Side-chain changes in a nanobody modelled against a bacterial helix-hairpin-helix protein

A protein surface that mixes charged side chains with exposed nonpolar ones poses a double problem: a binder must cover the greasy parts without stranding a charge or meeting it with one of the same sign. The helices and loops of this site, on a bacterial helix-hairpin-helix DNA-binding motif class 1 domain-containing protein, presented such a mixture. All structures and binding outcomes were computed, with complexes predicted and their interfaces assessed, and none was measured.

Target sequence: MKDEDEAYADAKGRTRWPGNEDLADKLKALGDYLIIGGYDESHAARYNQLAYRISRHPEPVRELHRDKRLREIDGVGDTIADIIGELIESGTCAKWKNWAENTPETVLEMRTIPGLGVKTIRALYREHGIDCLAALREALADGRLDGVKGLGPKTREAIRAAPRSQGAPPPDA

Starting nanobody: QVQLVETGGGLVQPGGSLRLSCTASGFSFLINSITWYRQAPGKQRELVAVINFSRDLTNYTDSVRGRFTISRDNTKNMVYLQMNSLKPEDTAVYYCNVRGYSSWGQGTQVTVSS

The two are predicted to dock like this:
Amino acid sequence: MKDEDEAYADAKGRTRWPGNEDLADKLKALGDYLIIGGYDESHAARYNQLAYRISRHPEPVRELHRDKRLREIDGVGDTIADIIGELIESGTCAKWKNWAENTPETVLEMRTIPGLGVKTIRALYREHGIDCLAALREALADGRLDGVKGLGPKTREAIRAAPRSQGAPPPDA
Amino acid sequence: QVQLVETGGGLVQPGGSLRLSCTASGFSFLINSITWYRQAPGKQRELVAVINFSRDLTNYTDSVRGRFTISRDNTKNMVYLQMNSLKPEDTAVYYCNVRGYSSWGQGTQVTVSS
């Protein structure tokens, strides 16, 4: 395992930066969060494309930010450059803080459920008031989700099996 | 302001267990990767474990894989390192941090000795 500022070679010998991969994860999470809170799906696609591009960038994006060269990355204009810079400098950004006033960050817990897509999470949050993984598990157990589209049998089982703490061993069988 | 406070260190015998805790504040907890590092006397700080939010939820350095478990509790803004089957070479000061952040807390001492 490499630290964020230690490059490694992927299976094809291409240089990769763990710091770029970490930043890409943050951008995908921001995109998903904004979609769940009320943006349309086209915004998720844009953040996914940026996340993919940033994760593979040949230079450390933290250094591009330091050198004021973020706009060299395709798809990075002024707004995205500000978001990236704020995430690097403080672990948050103004767009995230503004949405957190209206949409609890805990909606992102539901992203960890296999088979549960961002569109379904948006419906669970906006139409059923489910704002965290604990609420999702409770609603499933209470039968409140019996008619909800996007919750197939495998997804329902994944919800029941999800650990209370991320990374923890699963509950007893 | 990013703030992380490490607790839970102590003296244990080889084969023993400890659980370290990291209390976190001042950043968007659910979108940041949190790391555990350790530093033995006279050595460079080394990466031990990482927990991220979306992909490959956890990862570990080879010397601790299968013995240590990193986890997070989002309701308490806490990150944990469960350390089992401890060995003398695990003796170090352990630090948690937001991945890539250059400021460090005081850490917590783990000593594995007979």

Residues were numbered sequentially along each chain, without an antibody numbering scheme. Every change was made in the nanobody, and each mutant was compared with its parent, the best design up to that point.

The first mutant carried Ile51→Arg + Tyr101→Ser. Ile51, in CDR2, had rested on target Gln166, and Tyr101, in CDR3, had grazed target Glu89. Given these changes, the mutant was expected to fall short of the parent in binding. Arg51 hydrogen-bonded to Gln166 and Ser101 made only marginal contacts, while nanobody Ser28 lost its hydrogen bonds to target Gly91 and Thr92 and gained one to Glu105. That disturbance of CDR1 may have outweighed the new bonds.

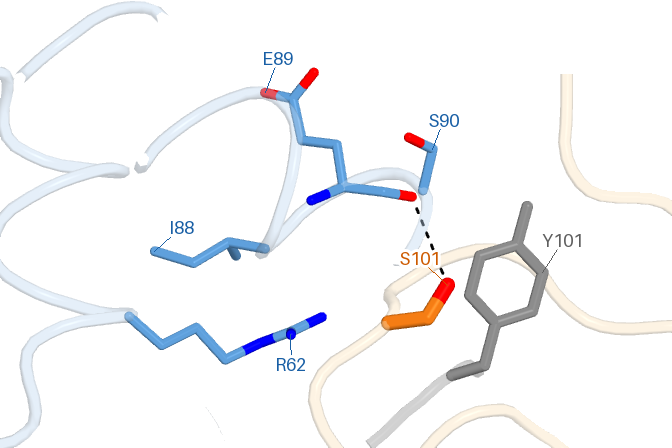
Tyr101→Ser near target Arg62, Ile88, Glu89 and Ser90, with the old side chain gray, the new one orange and target residues blue, as in all close-ups. Each close-up shows one of several predicted models, with close polar atoms joined by dashes; the text counts only contacts that most of the models share.

Arg55→Lys + Leu57→Gln altered CDR2, where Arg55 had no stable partner and Leu57 lay against target Gln166. Engineered into the parent, the pair roughly preserved predicted binding. Lys55 formed a salt bridge with target Asp25, but Gln57 drew back from Gln166, so gain and loss may have cancelled. The parent was kept.

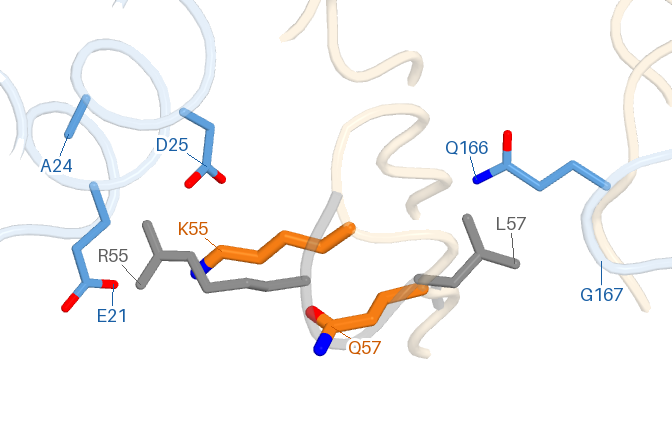
Arg55→Lys + Leu57→Gln near target Asp25 and Gln166.

Ser33→His + Arg99→His replaced two hydrogen-bonding residues: Ser33 of CDR1 had bonded to target Asp22, and Arg99 of CDR3 to the backbone of target Lys2. The modelled interaction lost much of its strength. No reliable binding arrangement emerged, though rigid imidazole rings might reproduce neither the compactness of serine nor the reach of arginine.

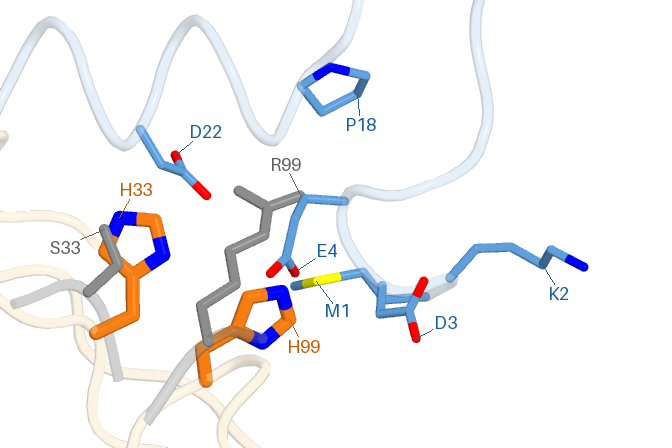
Ser33→His + Arg99→His near target Lys2, Asp3 and Asp22.

Phe27→Asn removed a CDR1 ring that had only brushed target Ser90 and Gly91. The mutant was expected to fall far short of the parent, and could not be placed on the target with confidence. Such light contacts did not explain the loss; the ring may have supported the shape of the loop.

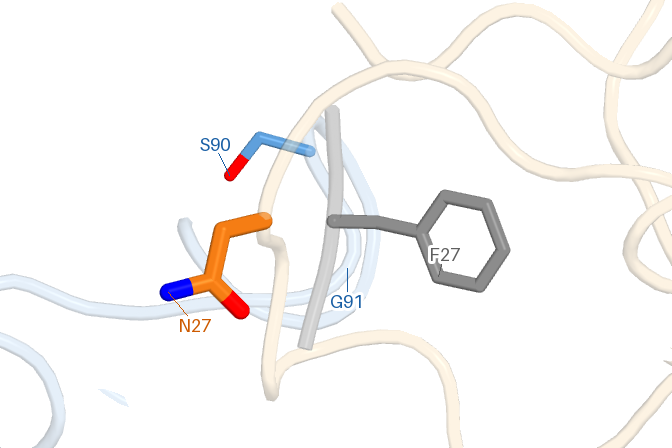
Phe27→Asn, overlaid on the parent's pose, beside target Ser90 and Gly91.

Ile31→Glu + Phe53→Gln made two nonpolar positions polar. Ile31 of CDR1 had packed against target Ala29 and Trp96, while Phe53 of CDR2 had skimmed target Arg111, Thr112 and Gln166. Together the changes greatly loosened predicted binding and left the pose uncertain. A carboxylate on a nonpolar patch was a plausible cause, although this mutant could not separate the two changes.

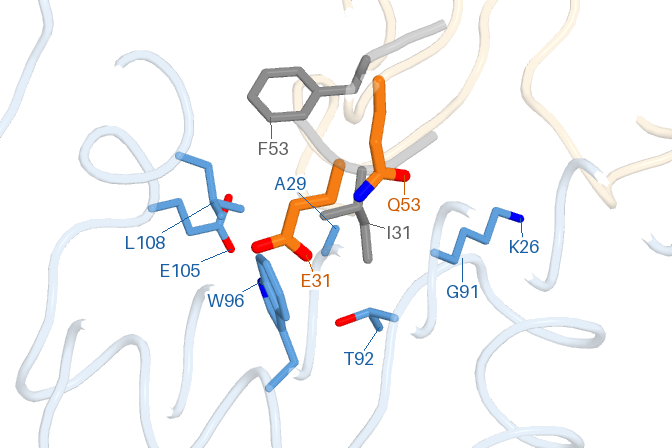
Ile31→Glu + Phe53→Gln, overlaid on the parent's pose, near target Ala29, Trp96 and Leu108.

In Ser28→Ala + Gly100→Phe, the CDR1 serine had hydrogen-bonded to target Gly91, Thr92 and Trp96, and the CDR3 glycine had lain loosely by target Glu4 and Arg62. The predicted interaction gained strength, and this mutant became the parent. Ala28 kept the backbone bond to Gly91 and packed on Thr92 and Trp96, while Phe100 covered target Glu89, Ser90 and Gly91. Added nonpolar contact probably compensated for lost hydrogen bonds, including those from nanobody Tyr37 and Arg99 to the target's N-terminus.

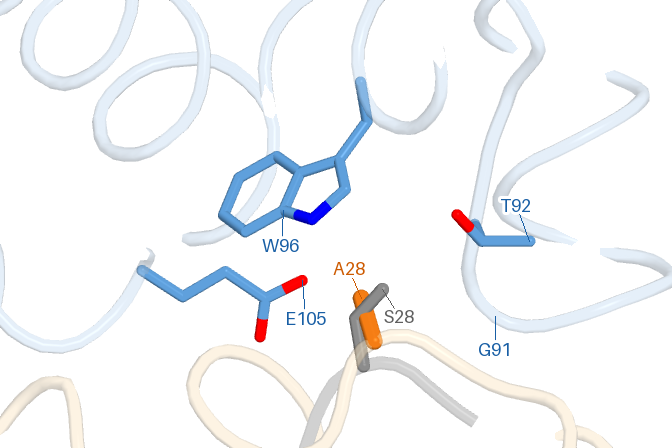
Ser28→Ala beside target Gly91, Thr92 and Trp96.

Phe53→Glu + Arg55→Ser followed. In the new parent, Phe53 lay on target Leu108, Glu109 and Gln166, and Arg55 formed a salt bridge with target Asp25. The mutant was expected to bind less well. The pose shifted, Ser55 found no steady partner, and Glu53 sat close to Asp25, suggesting that an attraction had been exchanged for a repulsion.

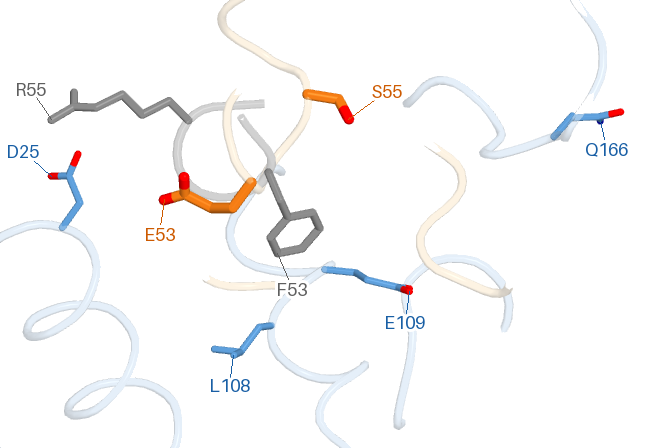
Phe53→Glu + Arg55→Ser near target Asp25, Leu108 and Glu109.

Ala28→Arg + Phe100→Ile changed the alanine set against target Gly91, Thr92 and Trp96 and the ring covering target Glu89 to Gly91. Introduced into the parent, the pair sharply weakened modelled binding. No dependable pose was found. Arginine may have been too large for its site, or branched isoleucine a poor substitute for a flat ring.

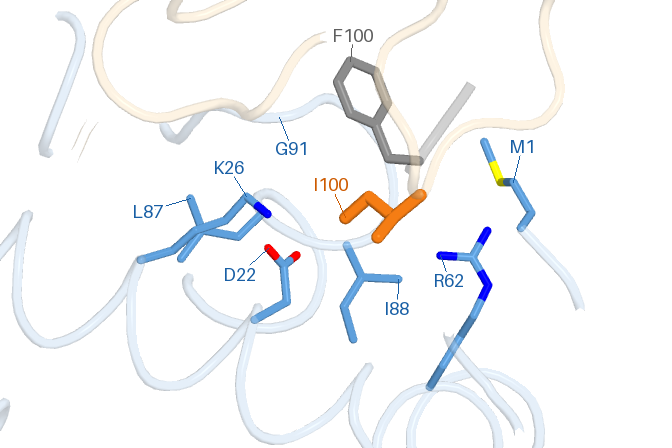
Phe100→Ile, overlaid on the parent's pose, near target Asp22, Lys26, Arg62 and Ile88.

Asp56→Asn neutralized a CDR2 residue in marginal contact with target Gln166. The computed interaction grew stronger, and the change was carried forward. Asn56 only grazed target Thr112 and Gln166, and nanobody Tyr37 regained contact with target Asp3. These contacts explained little, but shedding a negative charge may have eased the approach to an acid-rich surface.

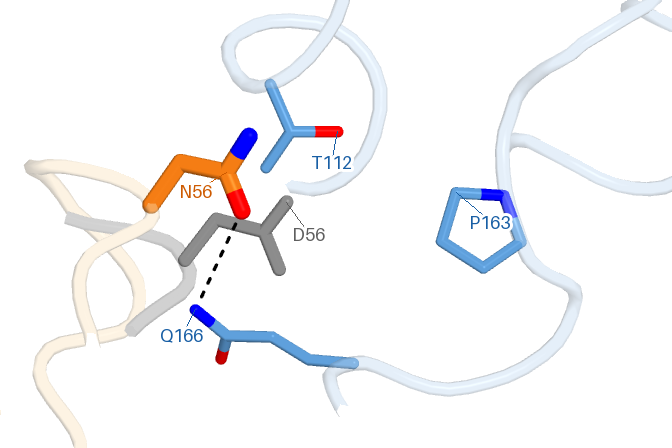
Asp56→Asn near target Thr112, Pro163 and Gln166.

Phe100→Glu replaced a ring that, in this parent's model, lay against target Asp5, Pro18, Gly19, Asp22 and Arg62. The mutant was expected to fall short of the parent. Glu100 formed a salt bridge with target Lys26 and touched target Ile88, but also came close to Asp22. Repulsion and the loss of broad ring packing probably outweighed the new ion pair.

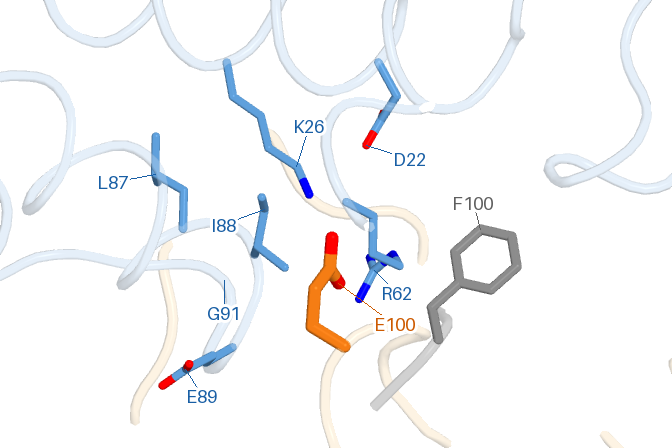
Phe100→Glu, with the parent overlaid on the new pose, near target Asp22, Lys26 and Ile88.

Ala28→Thr + Arg99→Phe altered the alanine beside target Thr92 and Trp96 and an arginine by then paired with target Asp3. The changes markedly loosened predicted binding. Thr28 kept the Gly91 backbone bond and hydrogen-bonded to Thr92, whereas Phe99 lay against the acidic target residues Glu4 and Asp22. The lost salt bridge, and the withdrawal of nanobody Phe100 from target Asp5 and Pro18, were possible causes.

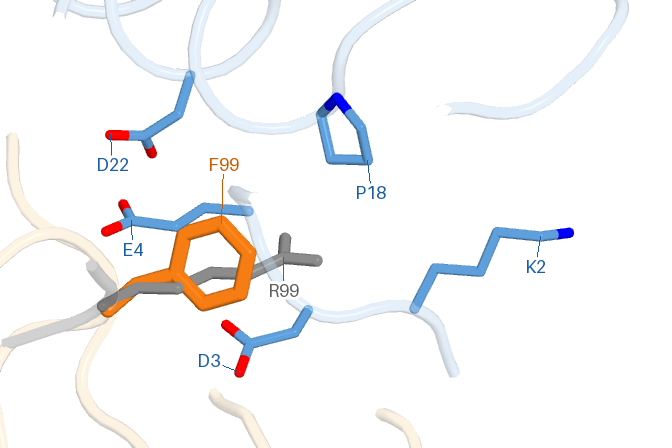
Arg99→Phe near target Asp3, Glu4 and Asp22.

Asn52→Arg + Phe53→Val changed adjacent CDR2 residues. Asn52 had hydrogen-bonded to target Asp25 and Gln166, and Phe53 had contacted target Leu108, Glu109, Thr112 and Gln166. The modelled interaction was far weaker than the parent's. Arg52 formed salt bridges with target Asp22 and Asp25, but nanobody Arg55 lost its own to Asp25, and Val53 made little contact. The long arginine may have displaced an existing partner of Asp25.

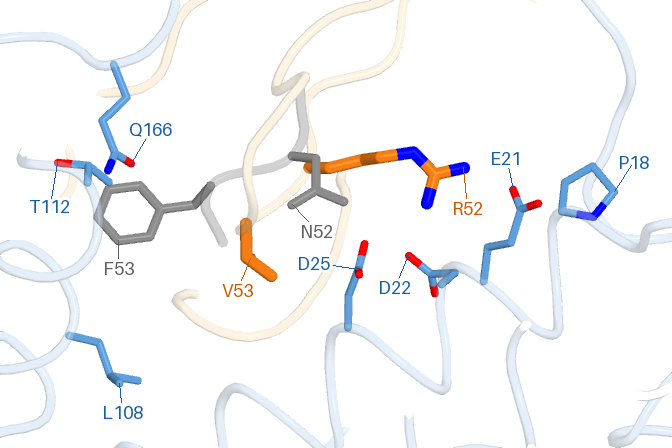
Asn52→Arg + Phe53→Val near target Asp22, Asp25 and Leu108.

Leu30→Glu put a charge in CDR1 where leucine had rested on target Glu105. Given this change, the mutant was expected to bind much less well. Glu30 contacted target Trp96 and Glu105 and lay near target Glu109, so repulsion between carboxylates was the likely cause.

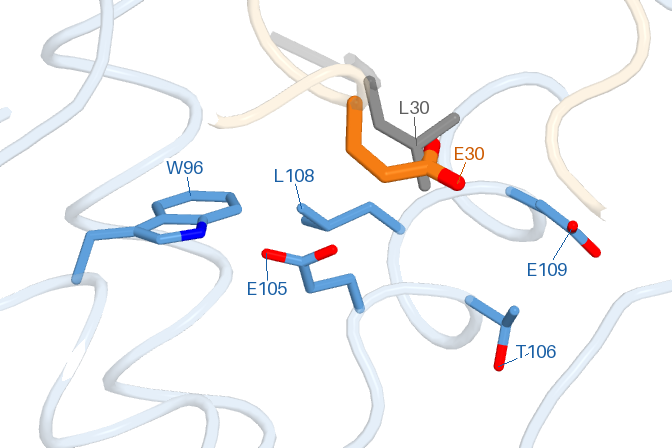
Leu30→Glu among target Trp96, Glu105 and Glu109.

Ile31→Glu was then made alone, again replacing the side chain that packed on target Ala29 and Trp96. It greatly loosened predicted binding, and no trustworthy pose remained. This change was therefore sufficient by itself in this parent, presumably because a carboxylate is costly to bury against a methyl group and an indole ring.

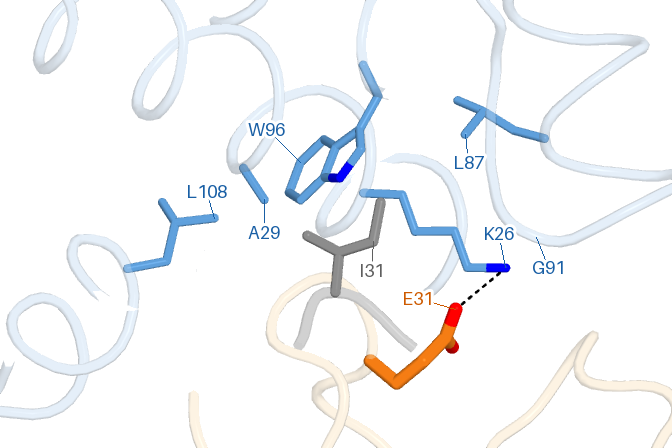
Ile31→Glu, with target Lys26, Ala29, Trp96 and Leu108 drawn.

Ala28→Ser + Phe100→Gly restored two starting residues, replacing the alanine on target Thr92 and Trp96 and the ring spanning target Pro18, Gly19 and their neighbors. The predicted interaction lost a great deal of strength. Ser28 hydrogen-bonded to Thr92 but lacked the backbone bond to target Gly91, and Gly100 offered only a backbone bond to target Arg62. This supported the value of Ala28 and Phe100 as a pair, without apportioning it.

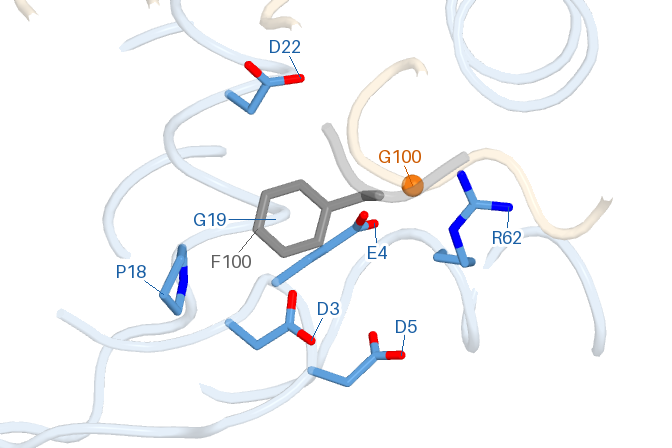
Phe100→Gly near target Asp5, Pro18, Gly19, Asp22 and Arg62.

Phe53→Ile + Ser54→Pro replaced the CDR2 ring on target Leu108, Glu109, Thr112 and Gln166 and a serine that skimmed target Asp25, Ala29 and Arg111. The mutant was expected to surpass the parent, and both changes were retained. Ile53 made no stable contact, but Pro54 packed on Asp25 and hydrogen-bonded through its backbone to Arg111. Proline may have stiffened the loop in a favorable shape, although neither change was tested alone.

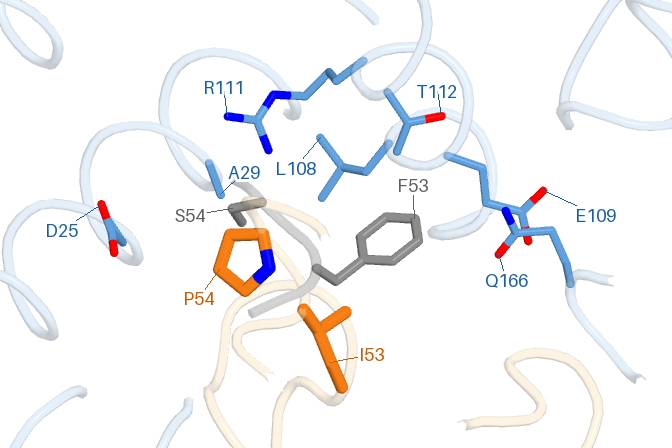
Phe53→Ile + Ser54→Pro near target Asp25, Leu108 and Arg111.

That mutant was the best design overall. It carried Ser28→Ala + Phe53→Ile + Ser54→Pro + Asp56→Asn + Gly100→Phe, had a confidently modelled interface, and was predicted to bind far better than the starting nanobody.

Final nanobody: QVQLVETGGGLVQPGGSLRLSCTASGFAFLINSITWYRQAPGKQRELVAVINIPRNLTNYTDSVRGRFTISRDNTKNMVYLQMNSLKPEDTAVYYCNVRFYSSWGQGTQVTVSS

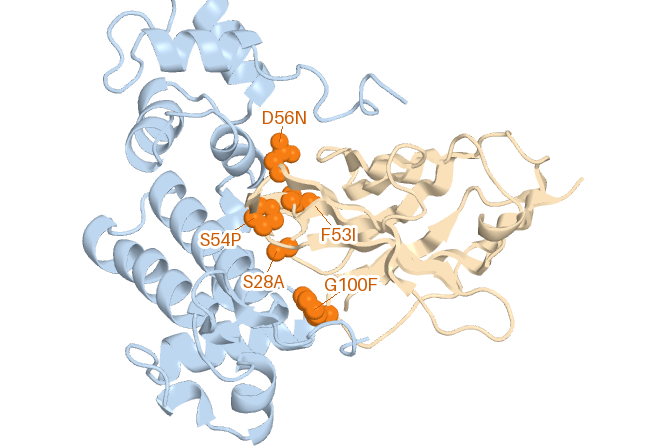
The final complex, with the target pale blue, the nanobody pale orange and side chains differing from the start as orange spheres.

The predictions favored a largely nonpolar CDR1: Phe27 by target Gly91, a small Ala28 with its backbone bonded to Gly91, Leu30 on target Glu105 and Leu108, and Ile31 on target Ala29 and Trp96. Compact polar residues supplied hydrogen bonds, from Asn32 to target Lys26, Ser33 to target Asp22 and Asn52 to target Asp25. CDR2 was best served by a basic residue at 55 for Asp25, a neutral amide at 56, and Pro54 together with Ile53. In CDR3, the models preferred an aromatic ring at 100, accompanied by Arg99. They argued against acidic side chains at nanobody positions 30, 31, 56 and 100, and probably 53, against losing the ring at 27, and against new salt bridges obtained at the expense of existing contacts.